Target, dual specificity protein phosphatase 15: MPNHKLPGTLFQVLDGLFLGNIRDSTDKEALQANNITHILSIHDTAREALEGITYLCIQAVDTPYQNITQHFKECIHFIHRCRLDGKCCLVHCLAGVSRSVTVVVAYMMTVTELTCEEALFAVKAARSCANPNLGFQQQLQIFQVTDLTEDISKCVRIRMKLRGQVGCVTKTN

Starting nanobody, numbered sequentially along the chain: QVQLVESGGGLVQAGGSLRLSCAASGSIANADFLGWYRQAPGKQRELVAAILIGGPTIYADSVKGRFTLSRDNAKNTVYLQMNSLKPEDTAVYYCNVLRIIPYWGQGTQVTVSS

Modelled complex:
Amino acid sequence: MPNHKLPGTLFQVLDGLFLGNIRDSTDKEALQANNITHILSIHDTAREALEGITYLCIQAVDTPYQNITQHFKECIHFIHRCRLDGKCCLVHCLAGVSRSVTVVVAYMMTVTELTCEEALFAVKAARSCANPNLGFQQQLQIFQVTDLTEDISKCVRIRMKLRGQVGCVTKTN
Amino acid sequence: QVQLVESGGGLVQAGGSLRLSCAASGSIANADFLGWYRQAPGKQRELVAAILIGGPTIYADSVKGRFTLSRDNAKNTVYLQMNSLKPEDTAVYYCNVLRIIPYWGQGTQVTVSS
């Protein structure tokens, strides 16, 4: 059954933020070409596969009952720290369709005021196969009304005070 | 820091047109997200229109066909052309630019009289 023909190309969602599948996560040429220094791996056997990469590994299955919301805060902080430092992050799962997309949608909702549906539309523009399972879509909607509180949004929008540094670095151009 | 200054708001009769401008103090060519939100009295702020990295444009269903979002990268300016205005379009309109973190303008009032 040829149900695993996945796009083999990294897809940029935001500046320095990429989505991909598990093959992308070990494709050293593609990672180097896109200056990927950080990998967020979220799937059922997530592990650090390459040396010289900064990892966040999250164990999660692609089913509607998997609690993925419990991981959003640490995933969002990992992605945002990377981007504030001017570096590039790949977020991936097995197929690059559901789990990784869900994390990226949560991140977009946090740094913008887009709804879940608007953020997912934006992700689909970069990666057309993006399709979180219905349970994850429901969890994103709950996240929109409960966890996108002043605390998370304020930290992200005012440069991640989680470092404890006075005058947090602001990237200017 | 990116500073955003909106202009072009005002009072207009229903059926009329306005063009909002948002001048940025820095380059908008590589922004993650460029757009307009609005907030009517007693309501939550909502997306009106946005240009995304890679080029697609999102419009709220309530403004599709009536509003057009555009940009001029040489002038670092984002425009919102608003045609066929209705009283329900009355709101403060905010320019928003995402460059890693979001930047917001102070807002410009649009009032549509019946």

All structures and outcomes here are computed predictions, and none has been measured.

## Step 1: I100V

Binder Ile100, in CDR3, rests against the target's helical Arg83 and Leu84. Shortened to valine, it gives a design predicted to bind better, which becomes the working design. Val100 keeps the same partners, and binder Phe33 gains contact with target Thr112. The smaller branched side chain may fit this helix more comfortably.

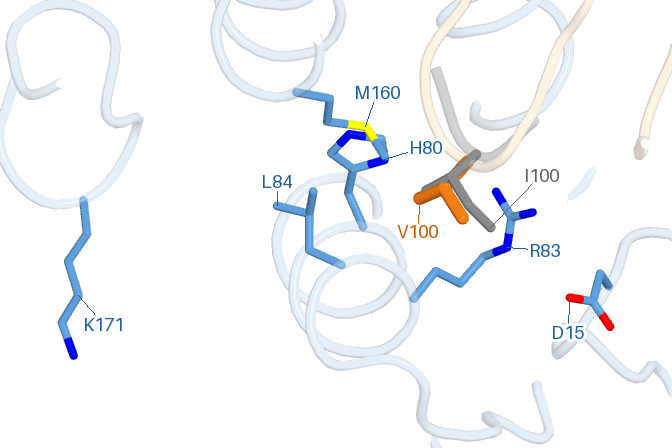
I100V near target Arg83 and Leu84, with the old side chain gray, the new one orange and target residues blue. Here and below, any dashes link polar atoms that lie close in one sampled model; the text goes by what most predictions agree on, which may be fewer bonds.

## Step 2: P56M + V100Y

Binder Pro56, in CDR2, touches target Ala125, while Val100 meets target Arg83 and Leu84. The pair scores far below the working design and is dropped. No reliable pose emerges, so lost proline rigidity cannot be separated from added tyrosine bulk as a cause.

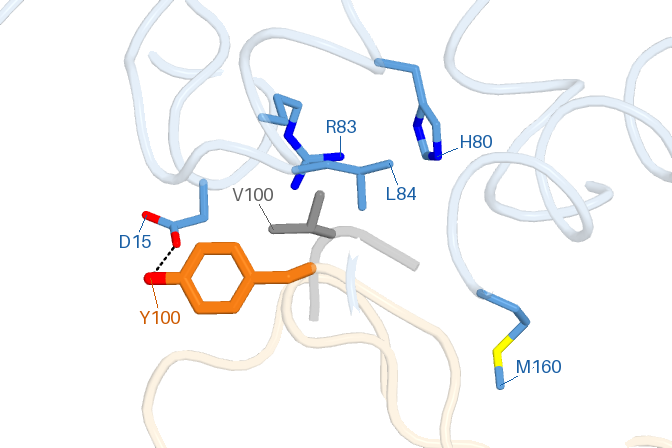
V100Y beside target His80, Arg83 and Leu84.

## Step 3: G54T

Binder Gly54, in CDR2, has no consistent target contact. The predicted effect of threonine is neutral, and glycine stays. Thr54 reaches target Val13 and Ala126, so extra contact need not bring a gain.

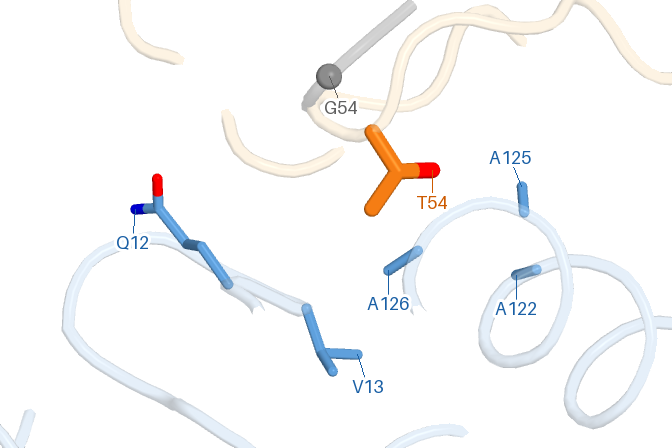
G54T near target Val13 and Ala126.

## Step 4: L34A

Binder Leu34, in CDR1, makes no lasting contact with the target. Alanine is predicted to improve binding and is carried forward. Ala34 also stays clear of the target, and binder Phe33 loses target Leu114. The contacts do not explain the gain, which may come from how the loop is supported.

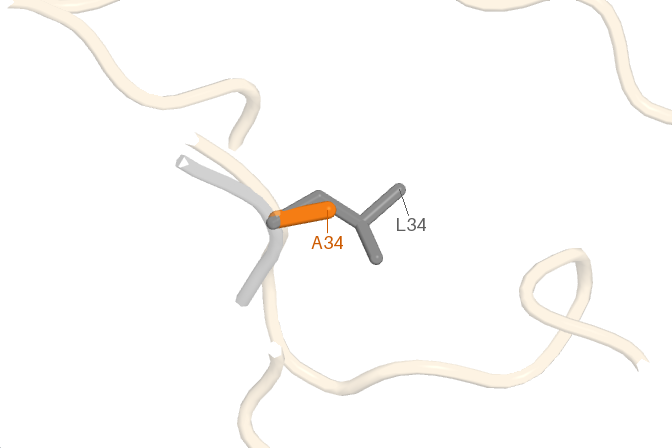
L34A, with no target residue close enough to draw.

## Step 5: L52K

Binder Leu52, in CDR2, lies against target Ala122. With lysine the design is predicted to bind worse, so leucine remains. Lys52 touches target Val13 and hydrogen-bonds to its backbone, and binder Phe33 and Pro56 add contacts, but Ile53 loses target Leu14 and Asp15. Placing a charge in this largely nonpolar patch probably costs more than the bond returns.

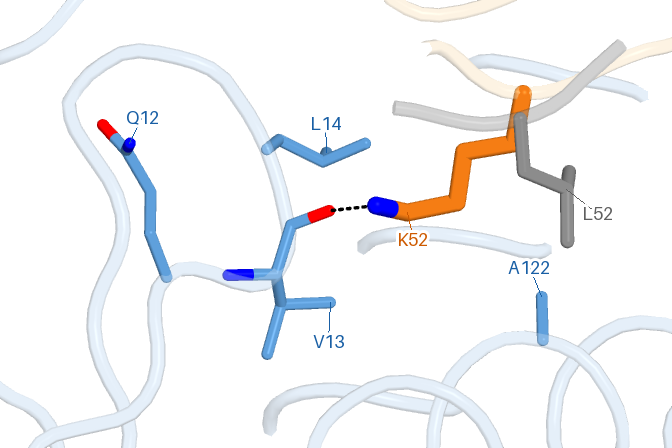
L52K among target Val13, Leu14 and Ala122.

## Step 6: D32N + I53V

Binder Asp32, in CDR1, touches target Leu14, hydrogen-bonds to the Asp15 backbone and forms a salt bridge with Arg83. Binder Ile53, in CDR2, covers target Gln12, Leu14 and Asp15. The predicted effect is strongly negative, and neither edit is kept. The complex has no dependable pose. Removing the charge and trimming nearby packing could each contribute.

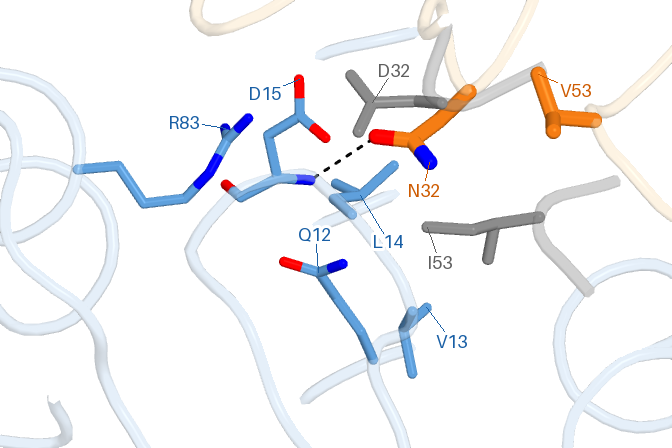
D32N + I53V around target Leu14, Asp15 and Arg83.

## Step 7: L52F + R99K

Binder Leu52 contacts target Ala122, while Arg99, in CDR3, has no steady partner. This version scores above the working design and replaces it. Phe52 spans target Leu114 and Ala122, and Lys99 stays off the target. Elsewhere, binder Ile58 gains target Glu118, Leu98 gains Thr112, Leu47 loses Leu114, and Pro102 trades Arg157 for Arg159. The ring plausibly fills nonpolar space, though neither edit is tested alone.

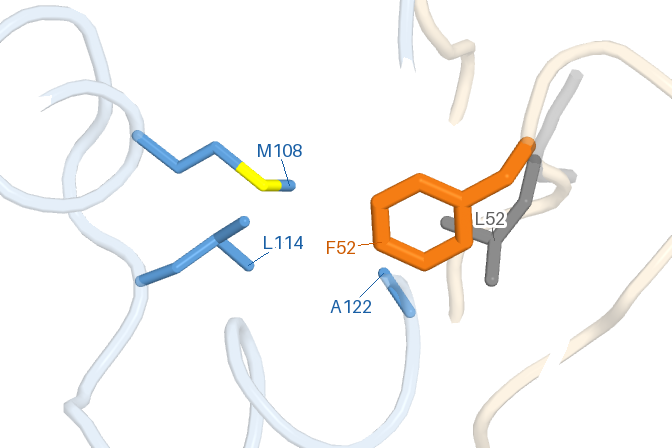
L52F near target Met108, Leu114 and Ala122.

## Step 8: L98Y

Binder Leu98, in CDR3, sits on target Val111 and Thr112. Tyrosine is predicted to bind about as well and is not adopted. The pose shifts, and Tyr98 retains only Thr112. Binder Phe33 regains target Leu114, while Ile101 and Pro102 leave Arg159, changes that may offset one another.

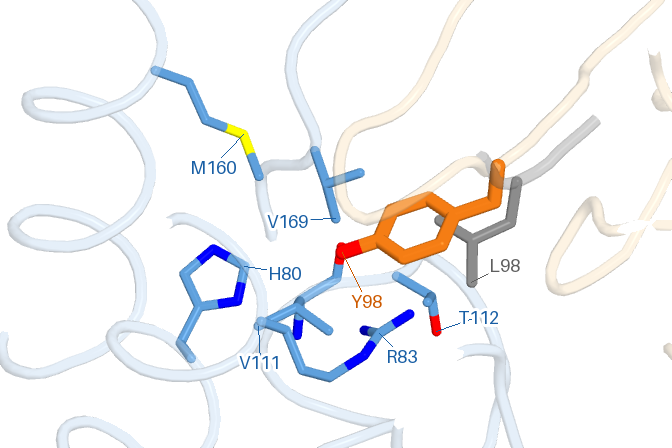
L98Y beside target Val111 and Thr112.

## Step 9: P56V

Binder Pro56 leans on target Ala125. Valine scores level with the working design, so proline stays. Val56 makes the same contact, suggesting that another compact nonpolar residue can serve here.

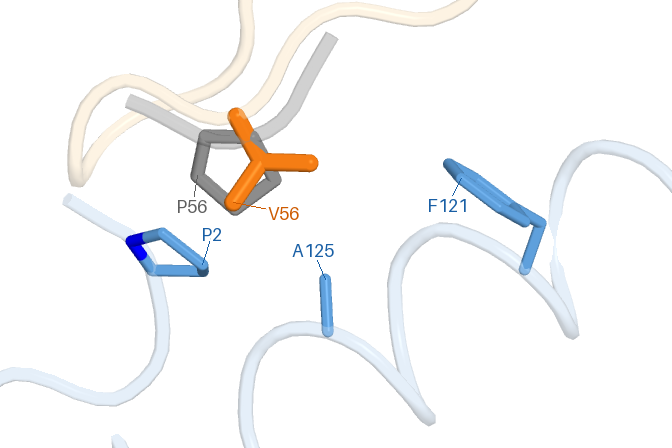
P56V near target Phe121 and Ala125.

## Step 10: T57I

Binder Thr57, in CDR2, only grazes target Phe121. Isoleucine leaves predicted binding essentially unchanged and is set aside. It is just as peripheral, which probably limits its influence, although binder Ile101 and Pro102 lose target Arg159.

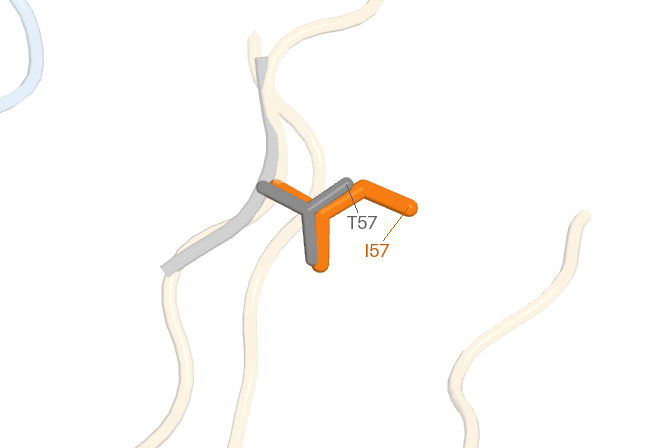
T57I, with no target residue within drawing range.

## Step 11: V100Y

Binder Val100 nestles against target Arg83 and Leu84. Tyrosine alone is predicted to impair binding severely, and valine is retained. Tyr100 keeps Arg83 and hydrogen-bonds to target Asp15, but loses Leu84. The binder shifts, and its CDR3 releases target Thr112 and Arg159. The ring seems too large for this site, which could also account for step 2.

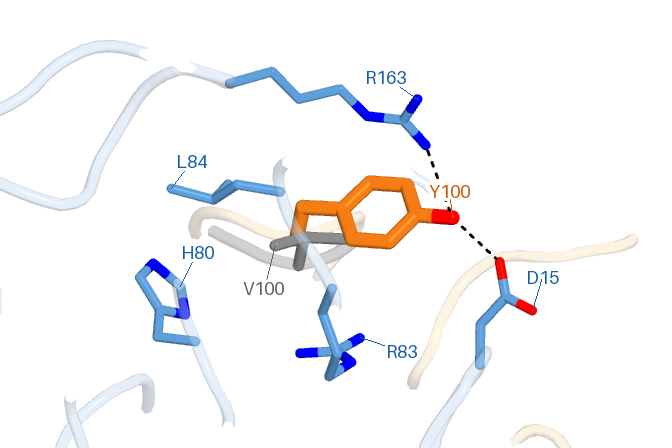
V100Y among target Asp15, Arg83 and Leu84.

## Step 12: N30S

Binder Asn30, in CDR1, brushes target Asp15. The predicted effect of serine is negligible, so asparagine remains. Ser30 is equally marginal, and binder Pro102 swaps target Arg159 for Arg157. Either small polar residue appears acceptable at this edge.

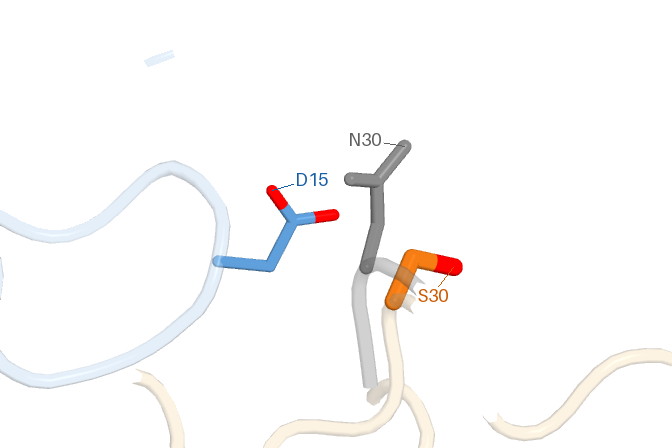
N30S next to target Asp15.

## Step 13: L98V + V100H

Binder Leu98 contacts target Val111 and Thr112, and Val100 contacts target Arg83 and Leu84. The combination is predicted to bind much worse and is discarded. In a shifted pose, Val98 keeps only Thr112, His100 keeps only Arg83, and CDR3 loses target Arg159. The resemblance to step 11 suggests that a ring at 100 is again unsuitable, but Val98 may share responsibility.

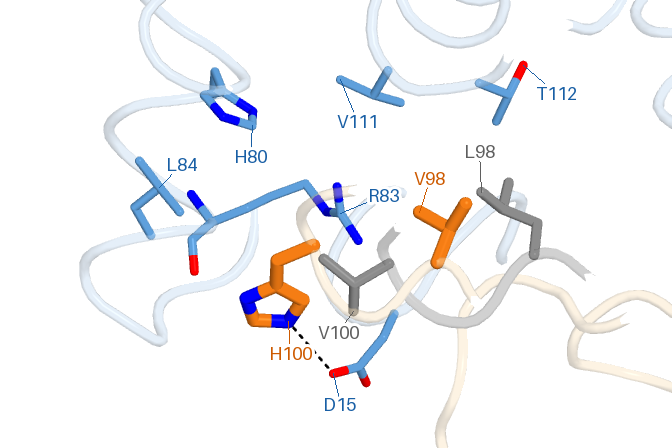
L98V + V100H near target Arg83, Leu84, Val111 and Thr112.

## Step 14: D32Y + F52M + T57L

Binder Asp32 engages target Leu14, Asp15 and Arg83, Phe52 lies on Leu114 and Ala122, and Thr57 skims Phe121. Together the edits score far below the working design, which stands. No trustworthy pose is found. As in step 6, the salt-bridging aspartate is gone, making it a suspect, though the other edits cannot be excluded.

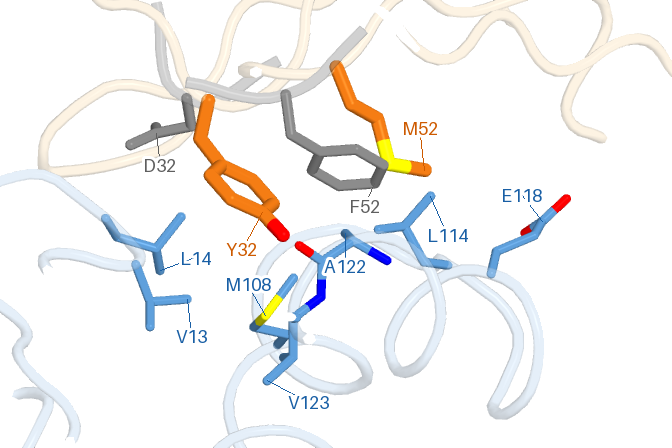
D32Y + F52M around target Leu14, Leu114 and Ala122.

## Step 15: D32S

Binder Asp32 pairs its charge with target Arg83 and also contacts Leu14 and the Asp15 backbone. Serine is predicted to impair binding, so aspartate stays. Ser32 preserves the Leu14 and Asp15 interactions but offers Arg83 a hydrogen bond in place of the salt bridge. The pose shifts, binder Lys99 and Val100 form backbone hydrogen bonds to Arg83, and Ile101 loses target Arg159. Neutral bonds apparently do not make up for the charge.

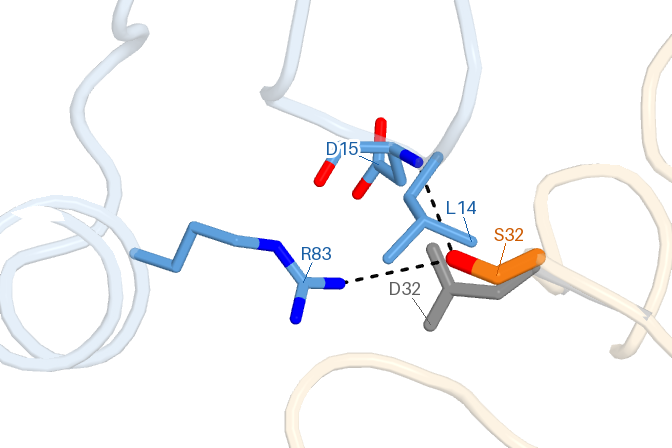
D32S with target Leu14, Asp15 and Arg83.

## Step 16: F33I

Binder Phe33, in CDR1, touches target Thr112. Isoleucine is predicted to bind similarly and is not taken forward. Ile33 meets target Leu14 instead, while binder Leu47 regains Leu114 and Ile101 loses Arg159. One hydrophobic arrangement seems to substitute for another.

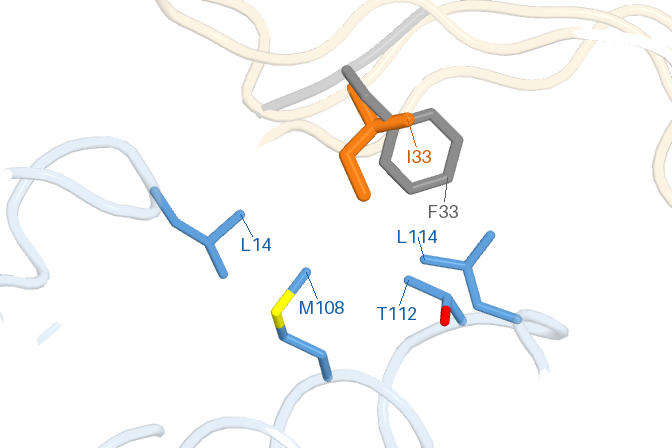
F33I near target Leu14, Thr112 and Leu114.

## Step 17: F52Y + T57I + I58L

In binder CDR2, Phe52 contacts target Leu114 and Ala122, Thr57 just reaches Phe121, and Ile58 lies on Glu118 and Phe121. The predicted effect is positive, and all three edits are kept. Tyr52 packs against target Val13, Met108 and Ala122 and hydrogen-bonds to the backbones of Val13 and Ala122. Ile57 has no stable contact, and Leu58 keeps only Phe121. As the pose shifts, binder Phe33 gains target Leu14, Met108 and Leu114, while CDR3 loses Thr112 and Arg159.

Tyrosine plausibly helps by combining ring packing with backbone bonding, without the charge of Lys52. T57I alone was neutral, but the contributions of F52Y and I58L are not separated.

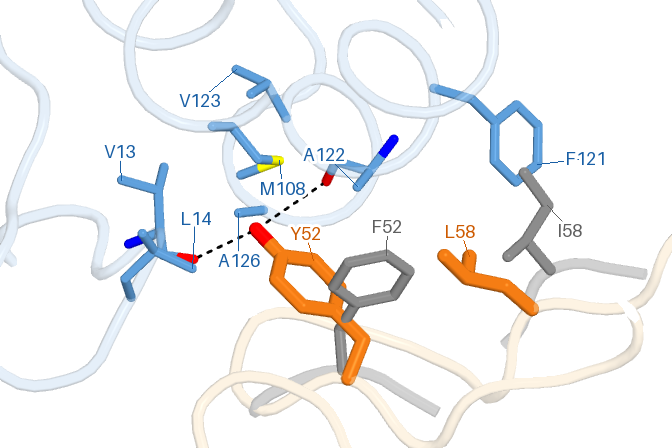
F52Y + I58L near target Val13, Met108, Phe121 and Ala122.

## What the predictions favor

The best design carries L34A + L52Y + T57I + I58L + R99K + I100V. It has a confidently modelled interface and is predicted to bind far better than the starting nanobody.

Final sequence: QVQLVESGGGLVQAGGSLRLSCAASGSIANADFAGWYRQAPGKQRELVAAIYIGGPILYADSVKGRFTLSRDNAKNTVYLQMNSLKPEDTAVYYCNVLKVIPYWGQGTQVTVSS

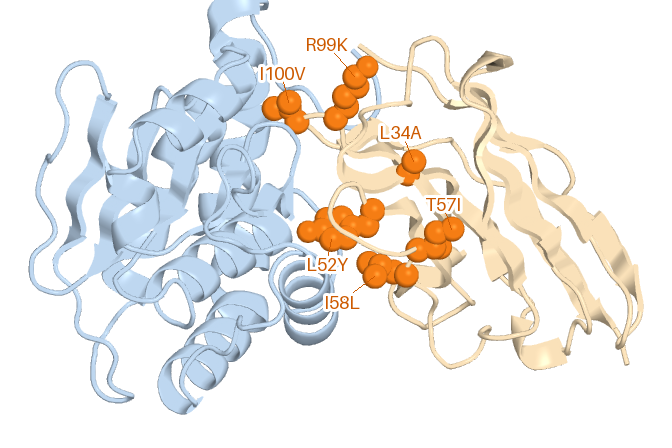
The final complex, with the target pale blue, the binder pale orange and side chains that differ from the start as orange spheres.

Around target Arg83, the predictions favor a negative charge at binder position 32 and a small branched residue at 100 that also reaches Leu84. In the patch formed by target Val13, Met108 and Ala122, they favor an aromatic residue at 52, with tyrosine able to bond to the backbone. Alanine is preferred to leucine at 34, away from the contact surface.

Hydrophobic residues at binder positions 33, 53, 56, 58, 98 and 101 complete the packing, notably on target Leu14, Leu114, Ala125, Phe121, Val111 and Met160. Positions 33, 56 and 98 each tolerate an alternative. In the binder framework, Arg45 forms a salt bridge with target Glu113, Tyr37 and Trp104 flank that residue, and Leu47 covers Leu114 and Glu118, though none of these was varied.

The predictions argue against removing the charge at binder position 32, placing lysine at 52 or putting a bulky ring at 100, even when the replacement makes new hydrogen bonds.